The target was a DUF1934 domain-containing protein; the chain shown may be one domain of it.

Target sequence: MTSQEIEIEWVSRIPGSRSPLRMSLRGRLKEGTDGFYLTYRAEGASQYIIKFTKGEALIRRRGQYPLRQPLKLGKSLHGKLGTPSGNLATEAAAESITATWSPESGSGAAGLVYRLNIQGEDAGTFRITWSFMRL

The binder was a nanobody, numbered sequentially along the chain shown.

Starting binder sequence: EVQLVESGGGLVQAGGSLGLSCSASGLIFRFYWMGWYRQAPGKQREFVARILNDGSTDYADTVKGRFTISRDNAKNTVYLQMNSLKPEDTAVYYCSSEIVFQPPYWGQGTLVTVSS

Modelled complex:
Amino acid sequence: MTSQEIEIEWVSRIPGSRSPLRMSLRGRLKEGTDGFYLTYRAEGASQYIIKFTKGEALIRRRGQYPLRQPLKLGKSLHGKLGTPSGNLATEAAAESITATWSPESGSGAAGLVYRLNIQGEDAGTFRITWSFMRL
Amino acid sequence: EVQLVESGGGLVQAGGSLGLSCSASGLIFRFYWMGWYRQAPGKQREFVARILNDGSTDYADTVKGRFTISRDNAKNTVYLQMNSLKPEDTAVYYCSSEIVFQPPYWGQGTLVTVSS
Repeated sequence: MTSQEIEIEWVSRIPGSRSPLRMSLRGRLKEGTDGFYLTYRAEGASQYIIKFTKGEALIRRRGQYPLRQPLKLGKSLHGKLGTPSGNLATEAAAESITATWSPESGSGAAGLVYRLNIQGEDAGTFRITWSFMRL
Repeated sequence: EVQLVESGGGLVQAGGSLGLSCSASGLIFRFYWMGWYRQAPGKQREFVARILNDGSTDYADTVKGRFTISRDNAKNTVYLQMNSLKPEDTAVYYCSSEIVFQPPYWGQGTLVTVSS
């Protein structure tokens, strides 16, 4: 399957904030057998590769601070964040995972709601959405 | 409301020193990576320094040995001590905060001018 160039609106809400943080990015979408991948670069040249399948997501970041965080609806899964002093343990309990892509309209959206633990301490509940359209 | 407020910018002679601070509110500071970026007129924003929530630090090659980043979690504040300043360090300096795989928050910036 070939990848497609897309425009992405990345929106995030953190615990205690009423105002969302928004970023407009360009990236690529690749269809898979039972889901799709988003690939994009954020500030600092880090590359995100995010796989969405039914009820699951896998967030990867390549670069200076690599990240691998699996998410599964209704489960708490361990992740790993690379730092100069070693790997930091993360754990994400997914409360919502949504992902849709319409090849016909060239548009889609994805959303995550998850509770995050960092080094065993509760950091709160986070919400991320992506809205994307074929260029 | 997340707010990052930089202070300490100003005019300084080459070879001099300047300390910047950034006060954060609306977030649980101890979980966040804090950083400094800078943008000179007509140039792209570039990384300067970062301090992780575990205290580890990282610096751009152009500032290593001259700049020191530190944080005070009790005061929700990150600092940038800039020594041996050069005219090339002239820029608007921005505070940033980020957590795991969220987009970063940005401050409004503080201008640092280094005269020859």

The site lay mostly on the strands of a β-sheet. Its middle was greasy: target Trp10, Met23, Leu25, Tyr48, Ile59, Leu71, Leu81, Leu88, Tyr114, Leu116, Ile118 and Phe126 lined it. Charged residues (Glu43, Arg61, Glu121, Asp122) and loops, including Ile14 to Ser19 and Thr83 to Ser85, supplied more polar surroundings. In the starting model, binder CDR3 covered the greasy middle, while CDR1 and CDR2 reached outward from it.

Both the structures and the binding effects below were computed, and no experiment has yet tested them.

## Step 1: p.Asn53Tyr

This CDR2 substitution replaced a small amide with a large aromatic phenol. Asn53 had made only light contact with target Leu88 and Ile118.

The change was predicted to weaken binding, so the starting design remained the current lead. Tyr53 did pack against Leu88, but Gln102 in CDR3 lost its packing on target Ile128. The extra bulk may have fitted poorly here, though the contacts alone do not settle it.

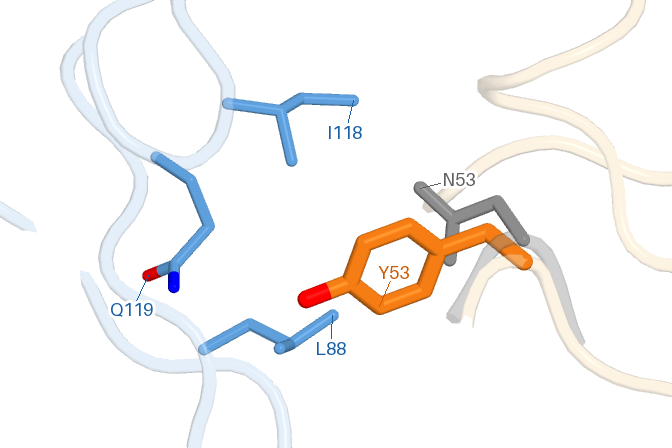
Close-up of p.Asn53Tyr with target Leu88, Ile118 and Gln119; the old side chain is gray, the new one orange and the target's residues blue. These views use one predicted model apiece and draw its polar contacts as dashes; the text counts only contacts that most of the models share.

## Step 2: p.Pro103Leu

Pro103, in CDR3, had packed on target Trp10, Ser12 and Leu21. The substitution put a longer, flexible aliphatic chain in its place.

It was favored by the calculation and became the current lead. Leu103 packed on Trp10, Met23, Leu25, Ala42 and Tyr48, a greasier set of neighbors, which probably suited its side chain. Elsewhere, binder Arg45 gained a salt bridge with target Glu43, and Glu1 exchanged a hydrogen bond to Ser19 for a backbone one to Ser17. Asp54 lost its hydrogen bond to Ser85, and Val100 its backbone hydrogen bond to Arg61.

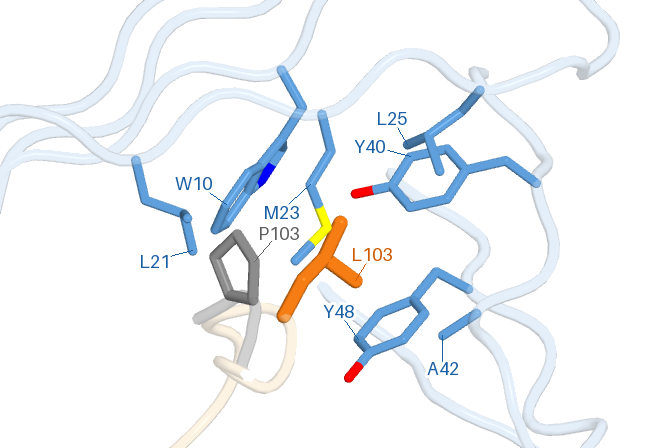
Close-up of p.Pro103Leu with target Trp10, Leu21, Met23, Leu25, Tyr40, Ala42 and Tyr48.

## Step 3: p.Ile28Trp

Ile28, in CDR1, had lightly touched target Pro15 and Ala123. The substitution introduced the largest natural side chain.

By the model, this variant was far less likely to bind, and the current lead stood. The model could not place Trp28 reliably, so no new contacts could be read. A plausible reason is that the indole was too bulky for this spot.

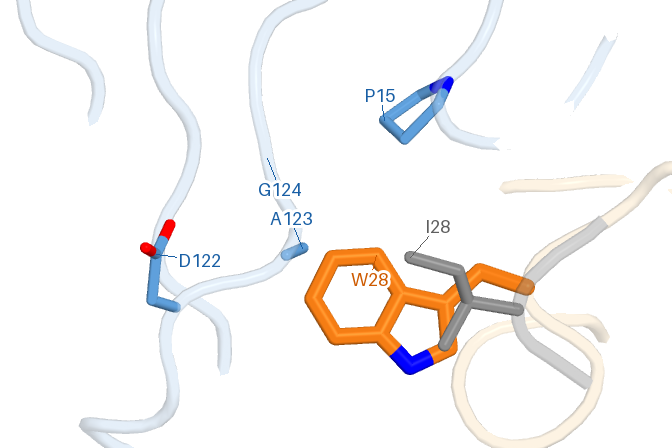
Close-up of p.Ile28Trp with target Pro15, Asp122, Ala123 and Gly124.

## Step 4: p.Gly26Asp, p.Tyr32Phe and p.Leu103Thr

Three substitutions were made together. In CDR1, Gly26 had sat lightly against target Ile14 to Ser17, and Tyr32 against Ile14 and Phe126. In CDR3, Leu103 had packed on Trp10, Met23, Leu25, Ala42 and Tyr48.

The combination was predicted to diminish binding greatly and was not carried forward. It gave no dependable arrangement on the target. Threonine is shorter and more polar than leucine, so it may have filled the greasy pocket poorly, but the three effects cannot be separated.

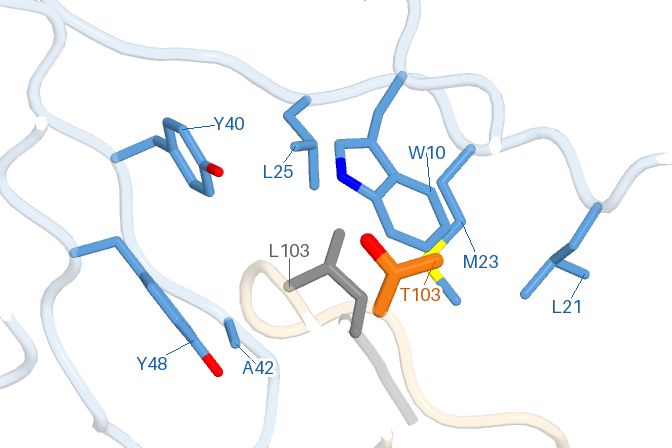
Close-up of p.Leu103Thr, laid onto the earlier design's pose, with target Trp10, Leu21, Met23, Leu25, Tyr40, Ala42 and Tyr48.

## Step 5: p.Asp54Phe, p.Leu103Asn and p.Tyr105Leu

Asp54, in CDR2, had lightly touched target Leu88 and Gln119. In CDR3, Leu103 had filled the pocket described above, and Tyr105 had packed on Leu21.

The trio was strongly disfavored by the calculation, leaving the current lead in place. Phe54 packed on Leu88 and Gln119, and Leu105 kept Leu21, but Asn103 retained only Trp10 and Met23. Trp106 gained a hydrogen bond to Glu43, while Glu1 lost its backbone bond to Ser17, Arg45 its packing on Glu43, and Gln102 its packing on Phe126. Burying a polar amide at 103 may have been costly, though the substitutions were not tested apart.

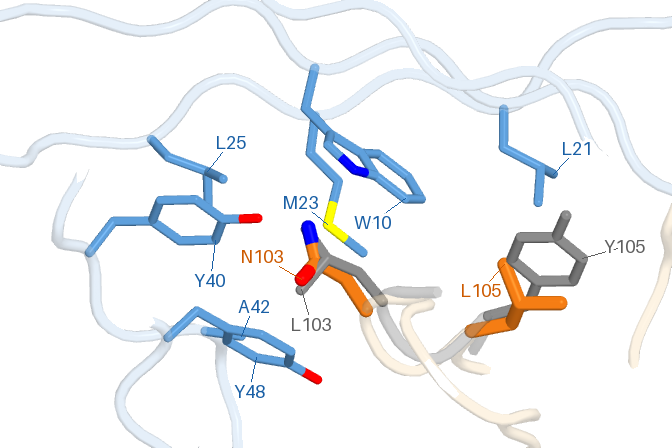
Close-up of p.Leu103Asn and p.Tyr105Leu with target Trp10, Leu21, Met23, Leu25, Tyr40, Ala42 and Tyr48.

## Step 6: p.Phe101Met

Phe101, in CDR3, had packed on target Ile59, Leu67, Gln69 and Tyr114. Here a rigid ring gave way to a slim, flexible chain.

The substitution was predicted to strengthen binding, and the variant became the current lead. Met101 kept Ile59, Gln69 and Tyr114 and exchanged Leu67 for Leu71. Its neighbors gained too: Val100 packed on Leu116, and Gln102 made a backbone hydrogen bond to Tyr48. Trp106 lost its packing on Glu43. Methionine's flexibility may have helped it settle among these residues.

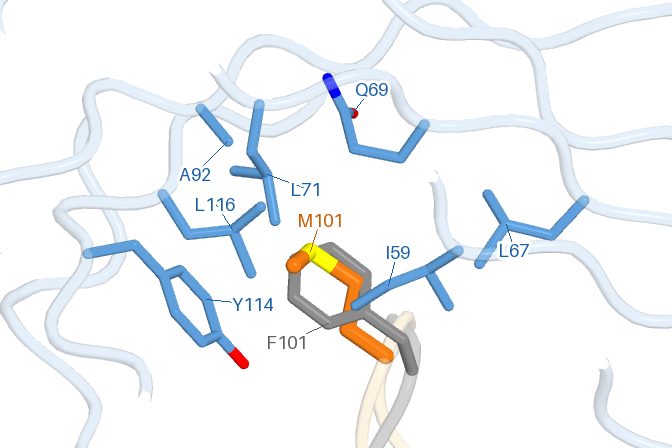
Close-up of p.Phe101Met with target Ile59, Leu67, Gln69, Leu71, Ala92, Tyr114 and Leu116.

## Step 7: p.Leu27Ile, p.Trp33Phe and p.Val100Pro

In CDR1, Leu27 had lightly touched target Ile14, Pro15 and Gly16, while Trp33 had packed on Tyr65, Leu81 and Thr83. Val100, in CDR3, had packed on Leu81, Thr90, Leu116 and Ile118.

Together the substitutions were predicted to boost binding, and all three entered the current lead. Ile27 kept its light contacts. Phe33 packed on Tyr65, Leu81 and Leu88, and Pro100 on Thr90 and Ile118. Met101 added Ala92, and Trp106 again packed on Glu43. Proline's restricted backbone may have steadied CDR3, but the gain cannot be assigned to any one change.

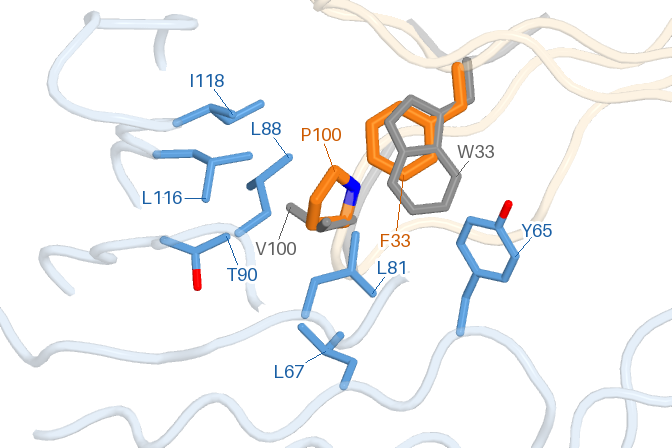
Close-up of p.Val100Pro and p.Trp33Phe with target Tyr65, Leu67, Leu81, Leu88, Thr90, Leu116 and Ile118.

## Step 8: p.Ile28Glu, p.Pro100Leu and p.Gln102His

Ile28 now packed on target Pro15, and Pro100 on Thr90 and Ile118. Gln102 hydrogen-bonded to Ser12 and Tyr114, made a backbone hydrogen bond to Tyr48, and packed on Phe126 and Ile128.

This set was less likely to bind, by the model, and the current lead was kept. Glu28 held no steady contact. Leu100 gained a backbone hydrogen bond to Arg61 and packed on Leu67, Thr90, Tyr114 and Leu116. His102 kept Ser12, Tyr114 and Phe126 and added Trp10, but lost Tyr48 and Ile128. The salt bridge between binder Glu98 and target Arg61 also disappeared. Exchanging a greasy side chain for a charged one beside Pro15 may have contributed; the grouping hides how much.

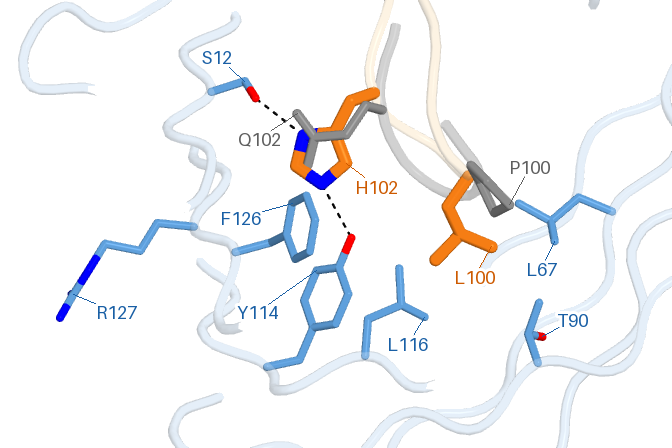
Close-up of p.Gln102His and p.Pro100Leu with target Ser12, Leu67, Thr90, Tyr114, Leu116, Phe126 and Arg127.

## Step 9: p.Phe31Ala, p.Asn53His and p.Pro104Ala

Phe31, in CDR1, had packed on target Ile118, Glu121, Asp122 and Ala123. Asn53 now hydrogen-bonded to Gln119, and Pro104, in CDR3, packed on Ala42.

The triple variant was predicted to weaken binding severely, so nothing was carried forward. Its placement was too uncertain to yield contacts. Alanine at 31 removes a whole aromatic ring, a likely loss of packing, yet the other two changes may also have mattered.

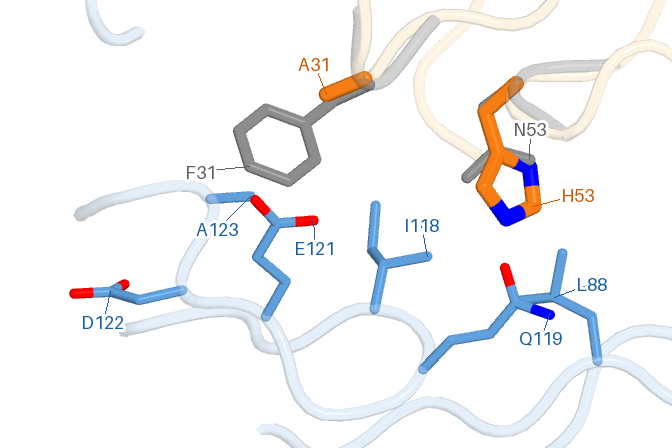
Close-up of p.Phe31Ala and p.Asn53His, laid onto the earlier design's pose, with target Leu88, Ile118, Gln119, Glu121, Asp122 and Ala123.

## Step 10: p.Asp58Glu

Asp58, in CDR2, had hydrogen-bonded to target Gln64 and Tyr65 and packed on Pro84. Glutamate lengthened the side chain while keeping its charge.

The calculation found the two practically level, and the current lead was retained. Glu58 kept the Tyr65 hydrogen bond and Pro84 packing, added packing on Tyr65, and lost Gln64. Gln102 also packed on Trp10. The shared negative charge probably explains the similar result.

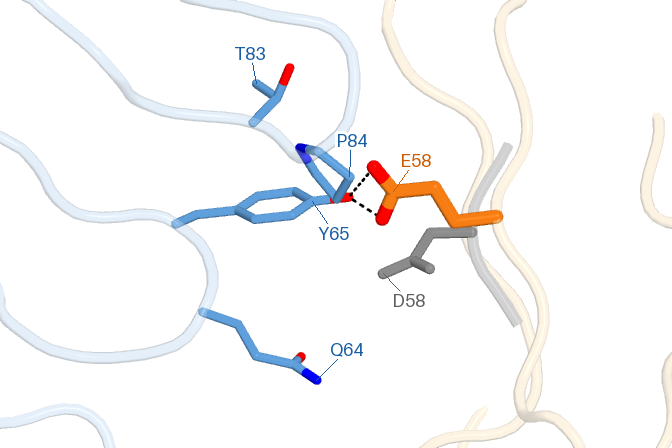
Close-up of p.Asp58Glu with target Gln64, Tyr65, Thr83 and Pro84.

## Step 11: p.Leu103Tyr

Leu103 now packed on target Trp10, Met23, Leu25 and Tyr48. Tyrosine brought an aromatic ring and a hydroxyl.

This substitution was heavily disfavored by the calculation, and Leu103 stayed in the current lead. Tyr103 packed on Trp10, Met23 and Ala42, and its side chain hydrogen-bonded to the backbone of Glu43. Phe47 gained Gln64 and Tyr105 gained Ile14, but Val2 lost Ile14 and Leu21, and Leu52 lost Tyr65. The larger side chain may have fitted the pocket poorly, despite its new hydrogen bond.

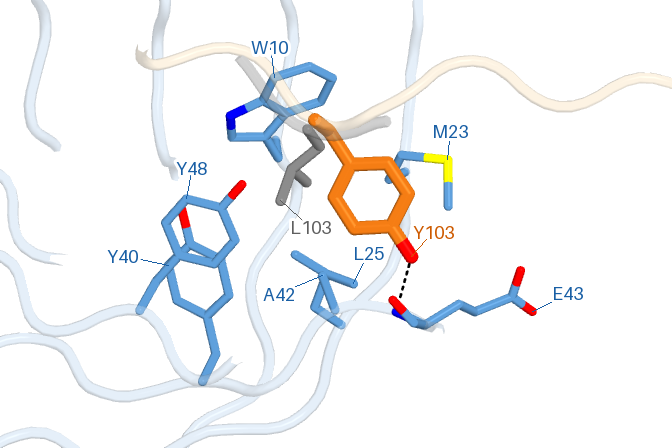
Close-up of p.Leu103Tyr with target Trp10, Met23, Leu25, Tyr40, Ala42, Glu43 and Tyr48.

## Step 12: p.Ile28Leu

Ile28 had packed on target Pro15. This substitution only moved the branch point of an aliphatic side chain.

Predicted binding was essentially unchanged, and the current lead kept Ile28. Leu28 also packed on Pro15, as might be expected from its similar size and greasiness.

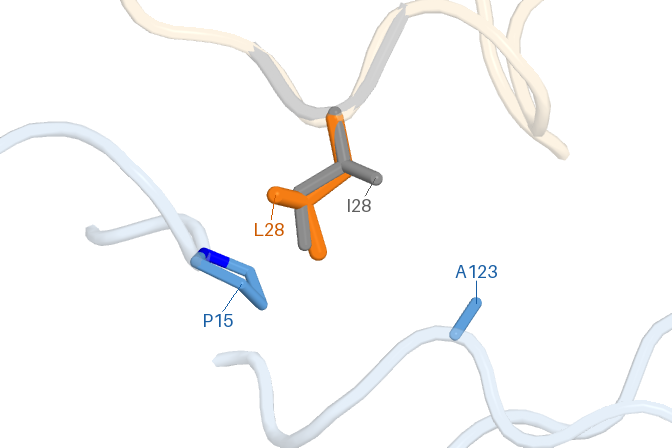
Close-up of p.Ile28Leu with target Pro15 and Ala123.

## Step 13: p.Arg30Asn, p.Ile99Met and p.Met101Glu

Arg30, in CDR1, had formed a salt bridge with target Glu121. In CDR3, Ile99 had packed on Leu116, Ile118 and Phe126, and Met101 on Ile59, Gln69, Leu71, Ala92 and Tyr114.

By the model, the combination was far less likely to bind, and the current lead was unchanged. No trustworthy contacts emerged. Glutamate at 101 would place a charge among mostly greasy residues, a probable penalty, but its share of the loss is unknown.

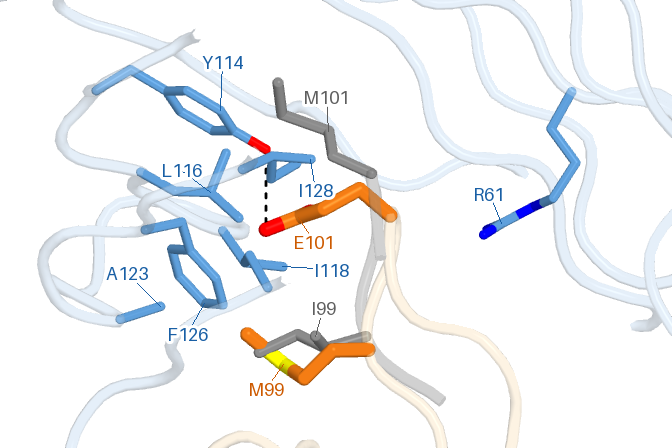
Close-up of p.Met101Glu and p.Ile99Met with target Arg61, Tyr114, Leu116, Ile118, Ala123, Phe126 and Ile128.

## Step 14: p.Phe33Leu

Phe33 had packed on target Tyr65, Leu81 and Leu88. Leucine kept the position greasy but removed the ring.

The model predicted no meaningful difference, and Phe33 was retained. Leu33 packed only on Tyr65. Phe47 gained Gln64, while Arg50 lost its hydrogen bond to Tyr65, Pro100 its packing on Ile118, and Met101 its packing on Ala92. These losses leave the even result unexplained.

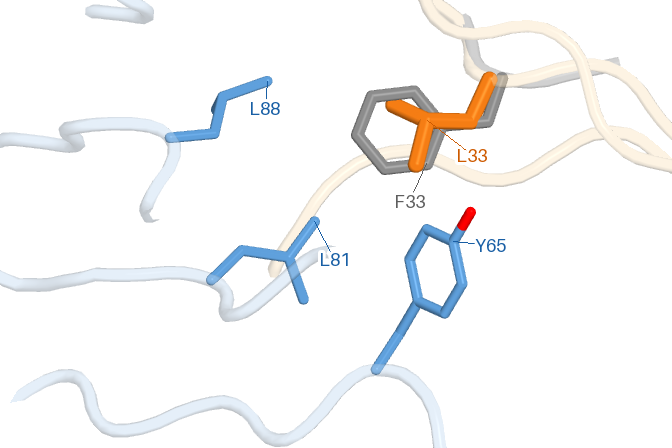
Close-up of p.Phe33Leu with target Tyr65, Leu81 and Leu88.

## Step 15: p.Ile99Asn

Ile99 had packed on target Leu116, Ile118 and Phe126. The substitution placed a polar amide there.

It was predicted to diminish binding drastically, and the current lead kept Ile99. The variant had no reliable placement. Asparagine probably could not replace isoleucine's greasy packing.

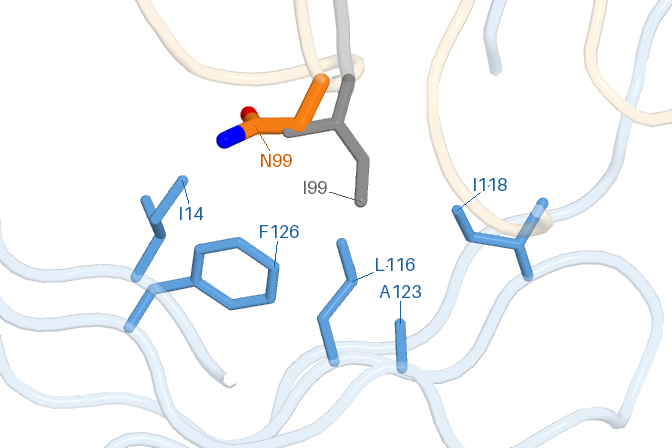
Close-up of p.Ile99Asn with target Ile14, Leu116, Ile118, Ala123 and Phe126.

## The resulting design

The overall best was the lead established in step 7, carrying p.Leu27Ile, p.Trp33Phe, p.Val100Pro, p.Phe101Met and p.Pro103Leu. Its predicted binding was far better than that of the starting design.

Final binder sequence: EVQLVESGGGLVQAGGSLGLSCSASGIIFRFYFMGWYRQAPGKQREFVARILNDGSTDYADTVKGRFTISRDNAKNTVYLQMNSLKPEDTAVYYCSSEIPMQLPYWGQGTLVTVSS

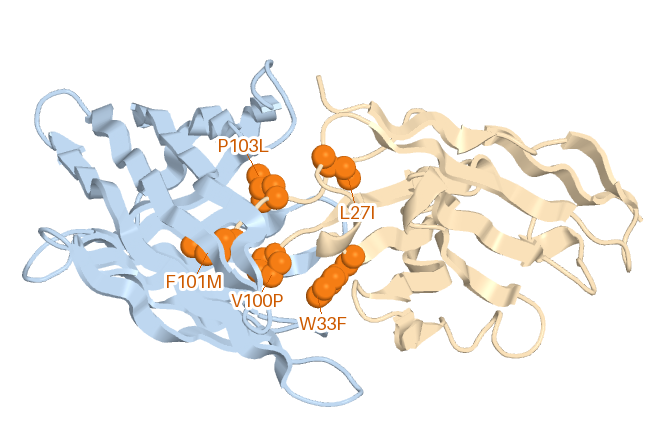
The whole final complex, with the target pale blue, the binder pale orange and the side chains that differ from the start shown as orange spheres.

## What this target wants from a binder

The predictions favored a greasy CDR3 core, shaped to fit. Position 103 wanted leucine: proline was weaker and tyrosine far worse, while threonine and asparagine appeared only in losing groups. Position 99 wanted isoleucine rather than asparagine. At 101, methionine surpassed phenylalanine; glutamate failed only within a group. Pro100 arrived in a winning group, so its own value remained unproven.

Around that core, position 28 accepted isoleucine or leucine but not tryptophan, and position 33 accepted phenylalanine or leucine. Position 58 tolerated either acidic residue. Asn53 was preferred to tyrosine. In the final model, Gln102 bonded to target Ser12 and Tyr114, and Phe31 packed near Glu121. Arg30, Arg45 and Glu98 paired with target Glu121, Glu43 and Arg61; these contacts looked worth keeping, though no substitution tested them alone.

The main things to avoid were polar side chains facing the greasy strands and added bulk where the fit was already close. A new contact did not guarantee a better prediction: Tyr53 and Tyr103 each gained one and still ranked lower.